# Varying a minibinder against Cupin

A tryptophan in a loop of the target protein, Cupin, is the landmark of this binding site, which also takes in neighbouring loops and strands. Its partner here is a 79-residue helical minibinder.

Target sequence: MNDLSRRHFMRVMSGLALTAPALFSRYATAAPTAQNVQLLRLERNGWVPNNPHLPVIIYQNVLPKAAEMTSPTESLFEKNSWPPQWVASIFTFHHYHSTAHEVLGCVSGNAKVMLGGPGGHVINMSAGDVALLPAGTGHFNDGSSDDFQVVGAYPPHQQWDICRAAPTPEMLQRISQLPFPDSDPVAGQTGPLTHSWQKA

Starting binder: MEKFSIAEEIYKILSKKNPEKEKIRPKALLFIIKELDDDIAKTLIKQFNLTEEDMEKVKEIVKENREKVDEEYKEYLSE

All structures and changes in binding described here are computed, not measured. Each mutant is compared with the baseline, meaning the best design up to that point.

## 1. F31P

F31P seems to help predicted binding greatly. In the binder's second helix, Phe31 lies against target Asp161 and Ile162, whereas Pro31 meets Trp160 and Ile162. The backbone of binder Ala28 gains a hydrogen bond to target Trp160, and binder Arg25 and Glu35 also gain contacts, while Gln47 and Tyr76 give some up.

Proline often strains a helix, but here its compact ring may let the helix approach the target loop. F31P enters the baseline.

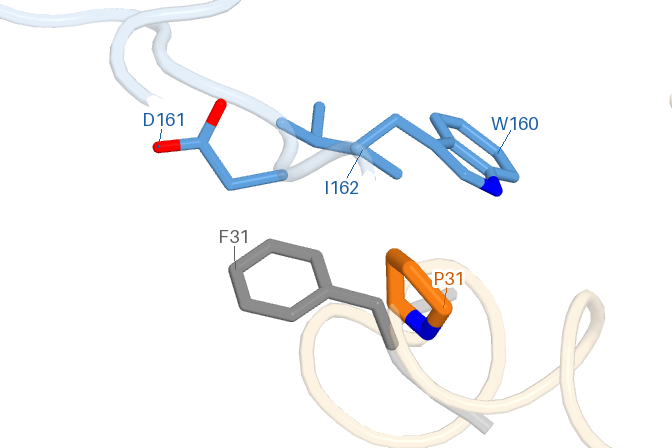
F31P, with the old side chain in gray, the new one in orange, and target Trp160, Asp161 and Ile162 in blue. Each close-up shows one of several predicted models, with close polar atoms joined by dashes; a bond that most other predictions lack is treated as absent in the text.

## 2. P31W

With P31W, the binder is expected to bind far less tightly. Pro31 fits against target Trp160 and Ile162, but the tryptophan mutant cannot be placed reliably, so its contacts are unknown. The indole is plausibly too bulky for this spot. Pro31 stays.

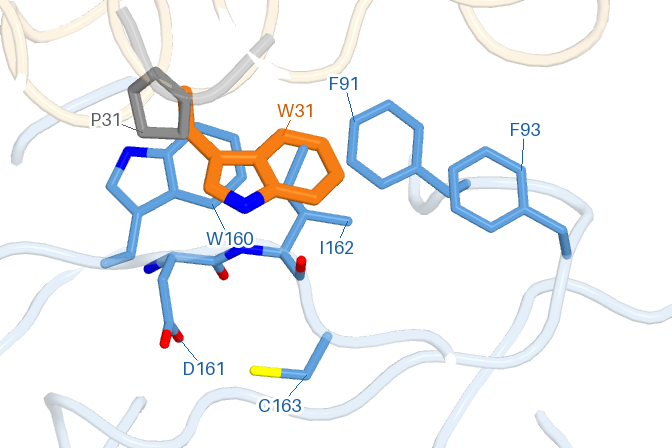
P31W laid onto the earlier pose, near target Phe91, Phe93 and Trp160 through Cys163.

## 3. K23F

Introduce K23F and the prediction is an improvement in binding. Lys23, in a binder loop, forms a salt bridge with target Glu74 and rests on Val87. Phe23 instead makes a backbone-to-backbone hydrogen bond with Val87, and binder Pro31 adds contact with target Asp161.

Since the new bond does not involve the ring, the benefit may come from how the loop lies along the target strand. K23F is carried forward.

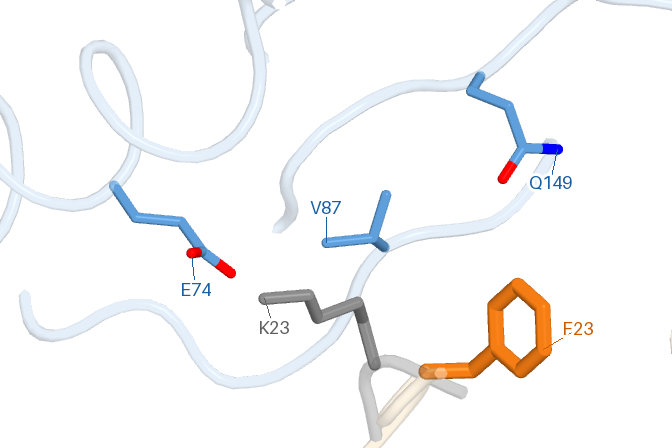
K23F beside target Glu74, Val87 and Gln149.

## 4. E79P

For E79P, the computed verdict is an equivalent binder. The binder's terminal glutamate only grazes target His157 and Gln159, while proline settles against Gln159. A contact at a chain end, which is often mobile, probably adds little. Glu79 is retained.

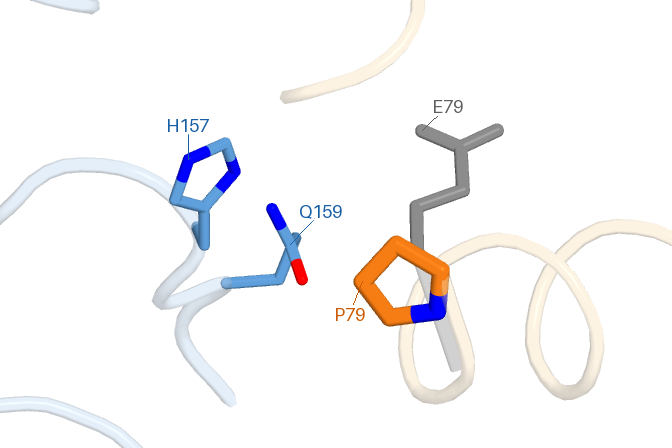
E79P near target His157 and Gln159, with the old binder laid onto the new pose.

## 5. T43D

Set against the baseline, T43D is judged better in modelled binding. Thr43, in the binder's third helix, contacts target Phe91. Aspartate keeps that contact and also reaches target Thr92, hydrogen bonding to both its backbone and its side chain.

A carboxylate can accept bonds from an amide and a hydroxyl at once, which likely suits this loop. The baseline becomes K23F+F31P+T43D.

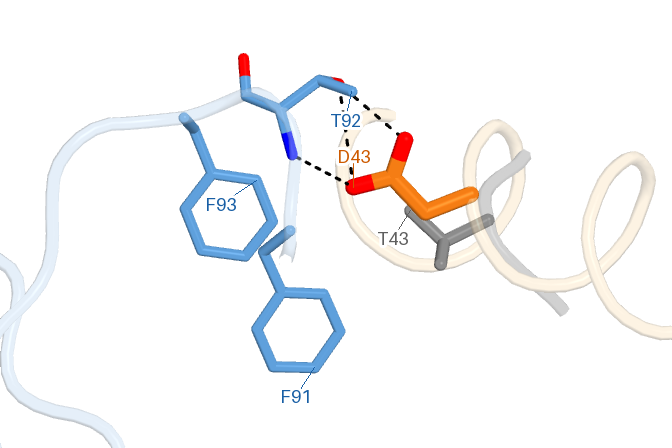
T43D alongside target Phe91, Thr92 and Phe93.

## 6. P31F

If P31F goes ahead, the baseline is predicted to remain much the better binder. The restored phenylalanine touches target Gln159 and Trp160, leaving Asp161 and Ile162, and the whole binder shifts. Binder Ala28 loses its hydrogen bond to target Trp160, and binder Glu35 loses its links to target Arg164, although binder Arg25 gains a bond to the backbone of target Pro84.

Both aromatics thus fare poorly at position 31, suggesting that bulk there disturbs the surrounding interface. Proline is kept.

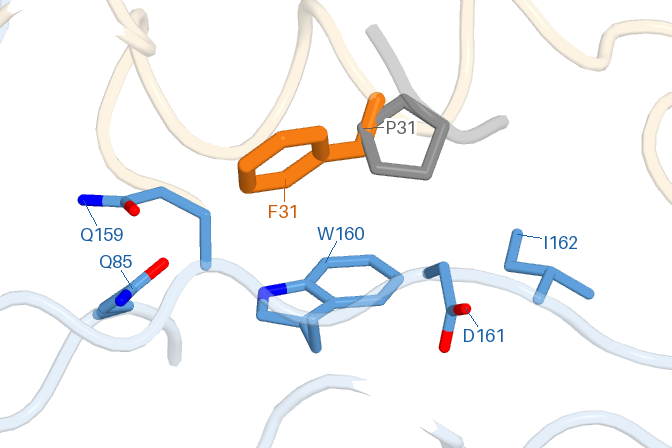
P31F with target Gln85 and Gln159 through Ile162.

## 7. I24F

I24F seems not to matter for predicted binding. Ile24, in a binder loop, leans on target Trp86, and phenylalanine does the same while extending to Ala88. This strand surface apparently accepts either hydrophobic shape without rewarding the larger one. Ile24 remains.

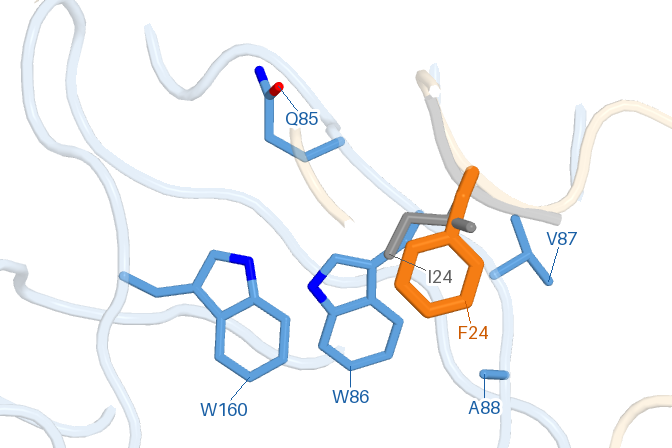
I24F next to target Trp86, Val87 and Ala88.

## 8. E22V

With E22V, the binder is expected to bind about as tightly. Glu22, in the same loop, has no lasting target contact, and valine merely brushes target Val87, Ala88 and Gln149. Binder Arg25 and Gln47 pick up contacts while Glu35 drops one, an exchange with no evident net effect. The mutation is set aside.

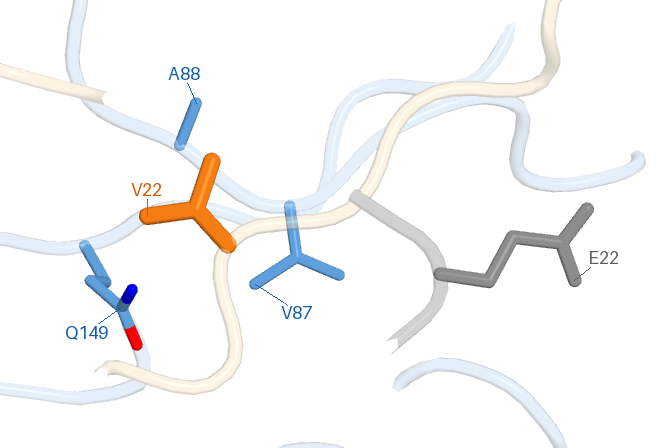
E22V near target Val87, Ala88 and Gln149, with the old binder laid onto the new pose.

## 9. I40T

Introducing I40T brings a decline in predicted binding. Ile40, in the binder's third helix, sits against target Phe93, whereas threonine scarcely reaches Phe93 or Arg164. Binder Ala28 also loses its bond to target Trp160, and binder Glu35 loses its contact with target Ile162 and its backbone bond to Arg164.

The smaller, more polar side chain probably covers the aromatic ring poorly and loosens the neighbouring helix as well. Ile40 stays.

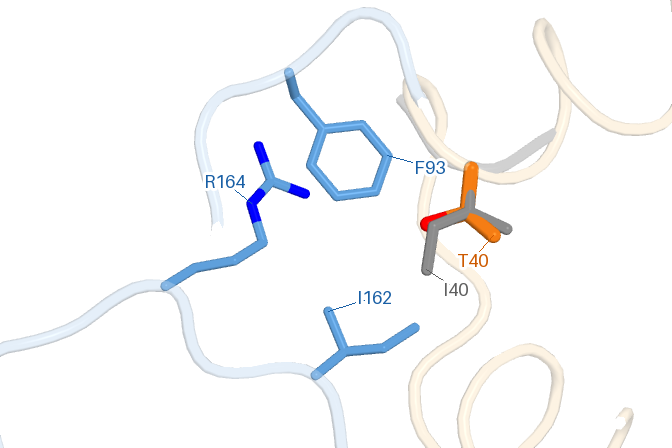
I40T among target Phe93, Ile162 and Arg164.

## 10. E35Q

The modelled verdict on E35Q is a comparable binder. Glu35, in the binder's second helix, touches target Ile162 and holds Arg164 through a backbone hydrogen bond and a salt bridge. Glutamine replaces the salt bridge with a hydrogen bond, keeps the other contacts and adds a bond to the Ile162 backbone. The charge appears dispensable, and the baseline is unchanged.

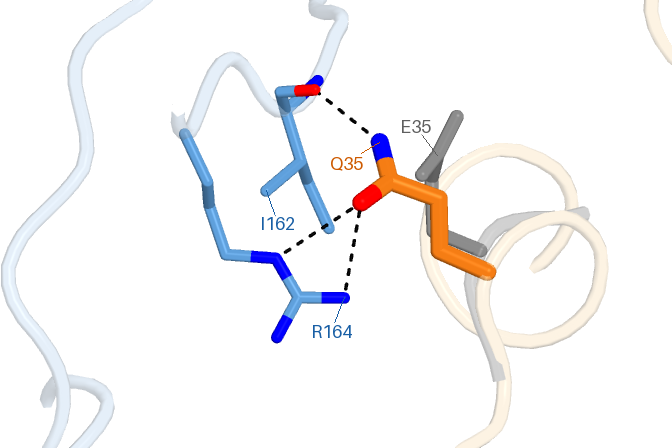
E35Q beside target Ile162 and Arg164.

## 11. E22N

Compared with the baseline, E22N is judged equivalent in computed binding. Unlike glutamate, asparagine contacts target Ala88 and hydrogen bonds to Gln149. The backbone of binder Lys21 also bonds to target Gln149, and contacts change at binder Arg25 and Gln47. These additions do not explain the flat result, so a new hydrogen bond is no guarantee of progress. Glu22 is kept.

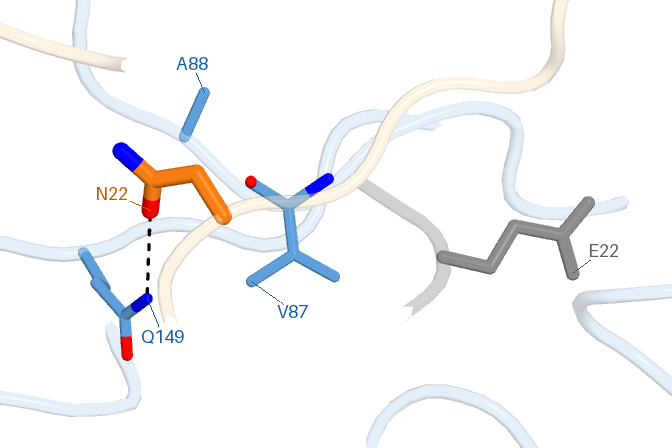
E22N near target Val87, Ala88 and Gln149, with the old binder laid onto the new pose.

## 12. E35N

If E35N is made, the mutant is predicted to match the baseline. The shorter asparagine loses hold of target Arg164 and only skims Ile162. Meanwhile, binder Asp39 forms a salt bridge with that arginine, which may compensate. Glu35 remains.

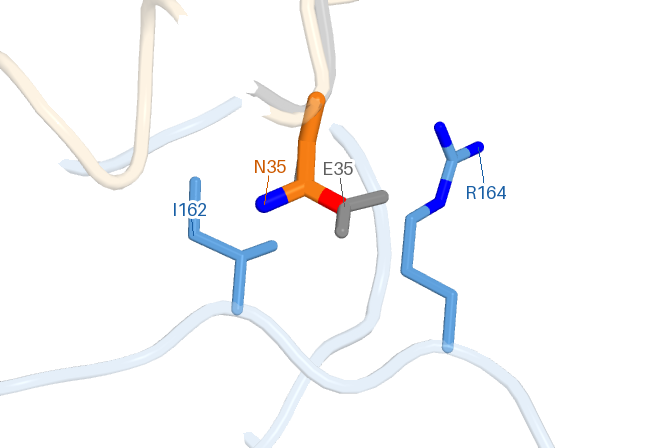
E35N with target Ile162 and Arg164.

## 13. D39A

D39A appears to make no real difference to predicted binding. In the binder's third helix, both aspartate and alanine lie against target Phe93. That contact presumably needs only the part of the residue nearest the backbone. The mutation is not adopted.

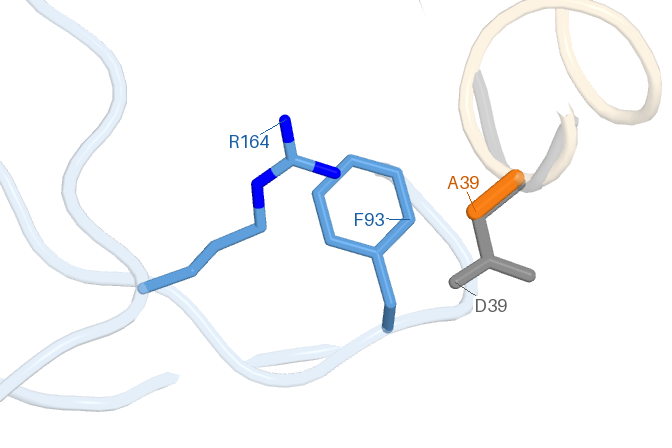
D39A next to target Phe93 and Arg164.

## 14. I32D

With I32D, the binder is expected to bind less tightly. Ile32, in the binder's second helix, spans target Phe91 and Trp160, whereas aspartate makes only glancing contact with Phe91 and Ile162. Binder Ala28 trades its hydrogen bond to target Trp160 for simple packing, and new contacts from binder Arg25 and Ile40 do not make up the difference.

A carboxylate is costly to remove from water and probably makes a poor partner for these rings. Ile32 is retained.

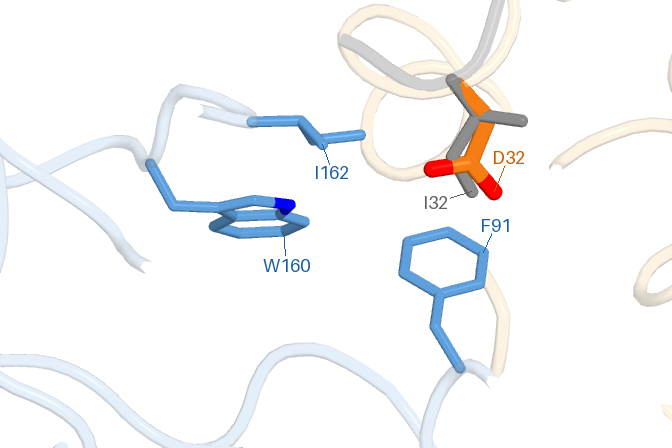
I32D among target Phe91, Trp160 and Ile162.

## 15. E22Q

Introduce E22Q and the prediction shows essentially no shift in binding. Neither glutamate nor glutamine engages the target consistently from this binder loop position, which appears indifferent to all the side chains tried. The baseline stands.

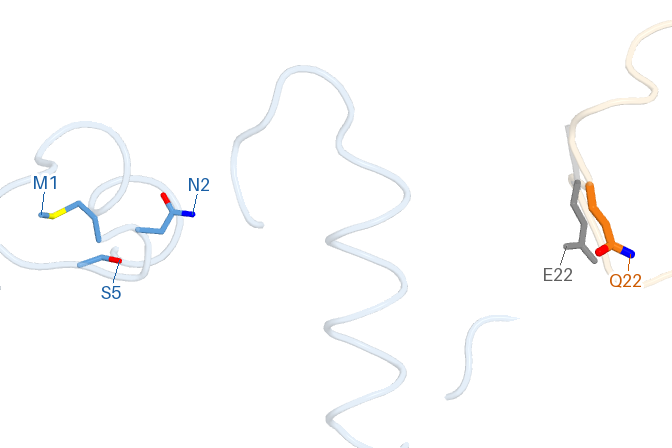
E22Q, with target Met1, Asn2 and Ser5 drawn.

## What Cupin wants from a binder

The best design of the series is K23F+F31P+T43D. It is predicted to bind far better than the start, and its interface is modelled with confidence.

Final sequence: MEKFSIAEEIYKILSKKNPEKEFIRPKALLPIIKELDDDIAKDLIKQFNLTEEDMEKVKEIVKENREKVDEEYKEYLSE

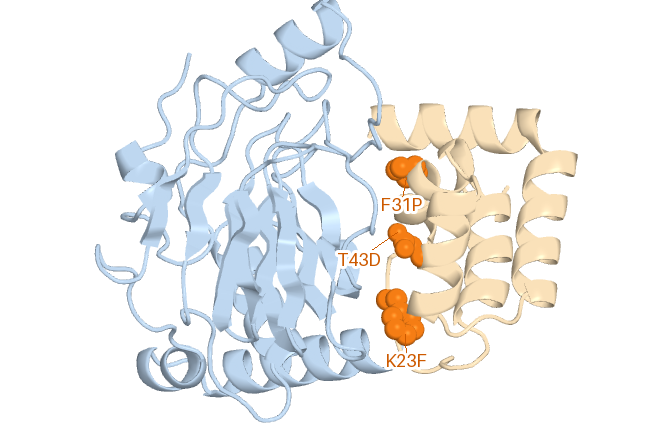
The final complex, with the target in pale blue, the binder in pale orange and the side chains of K23F+F31P+T43D as orange spheres.

The predictions favor a compact residue at binder position 31, where proline fits against target Trp160, Asp161 and Ile162. They also favor hydrophobic side chains on the target's aromatic rings, with binder Ile32 on Phe91 and Trp160 and binder Ile40 on Phe93. A backbone hydrogen bond from binder Ala28 to target Trp160 accompanies this arrangement.

Around that core, they prefer aspartate at binder position 43, bonding to target Thr92, and phenylalanine over lysine at 23, where the backbone pairs with target Val87. Binder positions 22, 24, 35, 39 and 79 tolerate the mutations tried. What the predictions warn against is a bulky aromatic at 31, a negative charge at 32 or a small polar side chain at 40.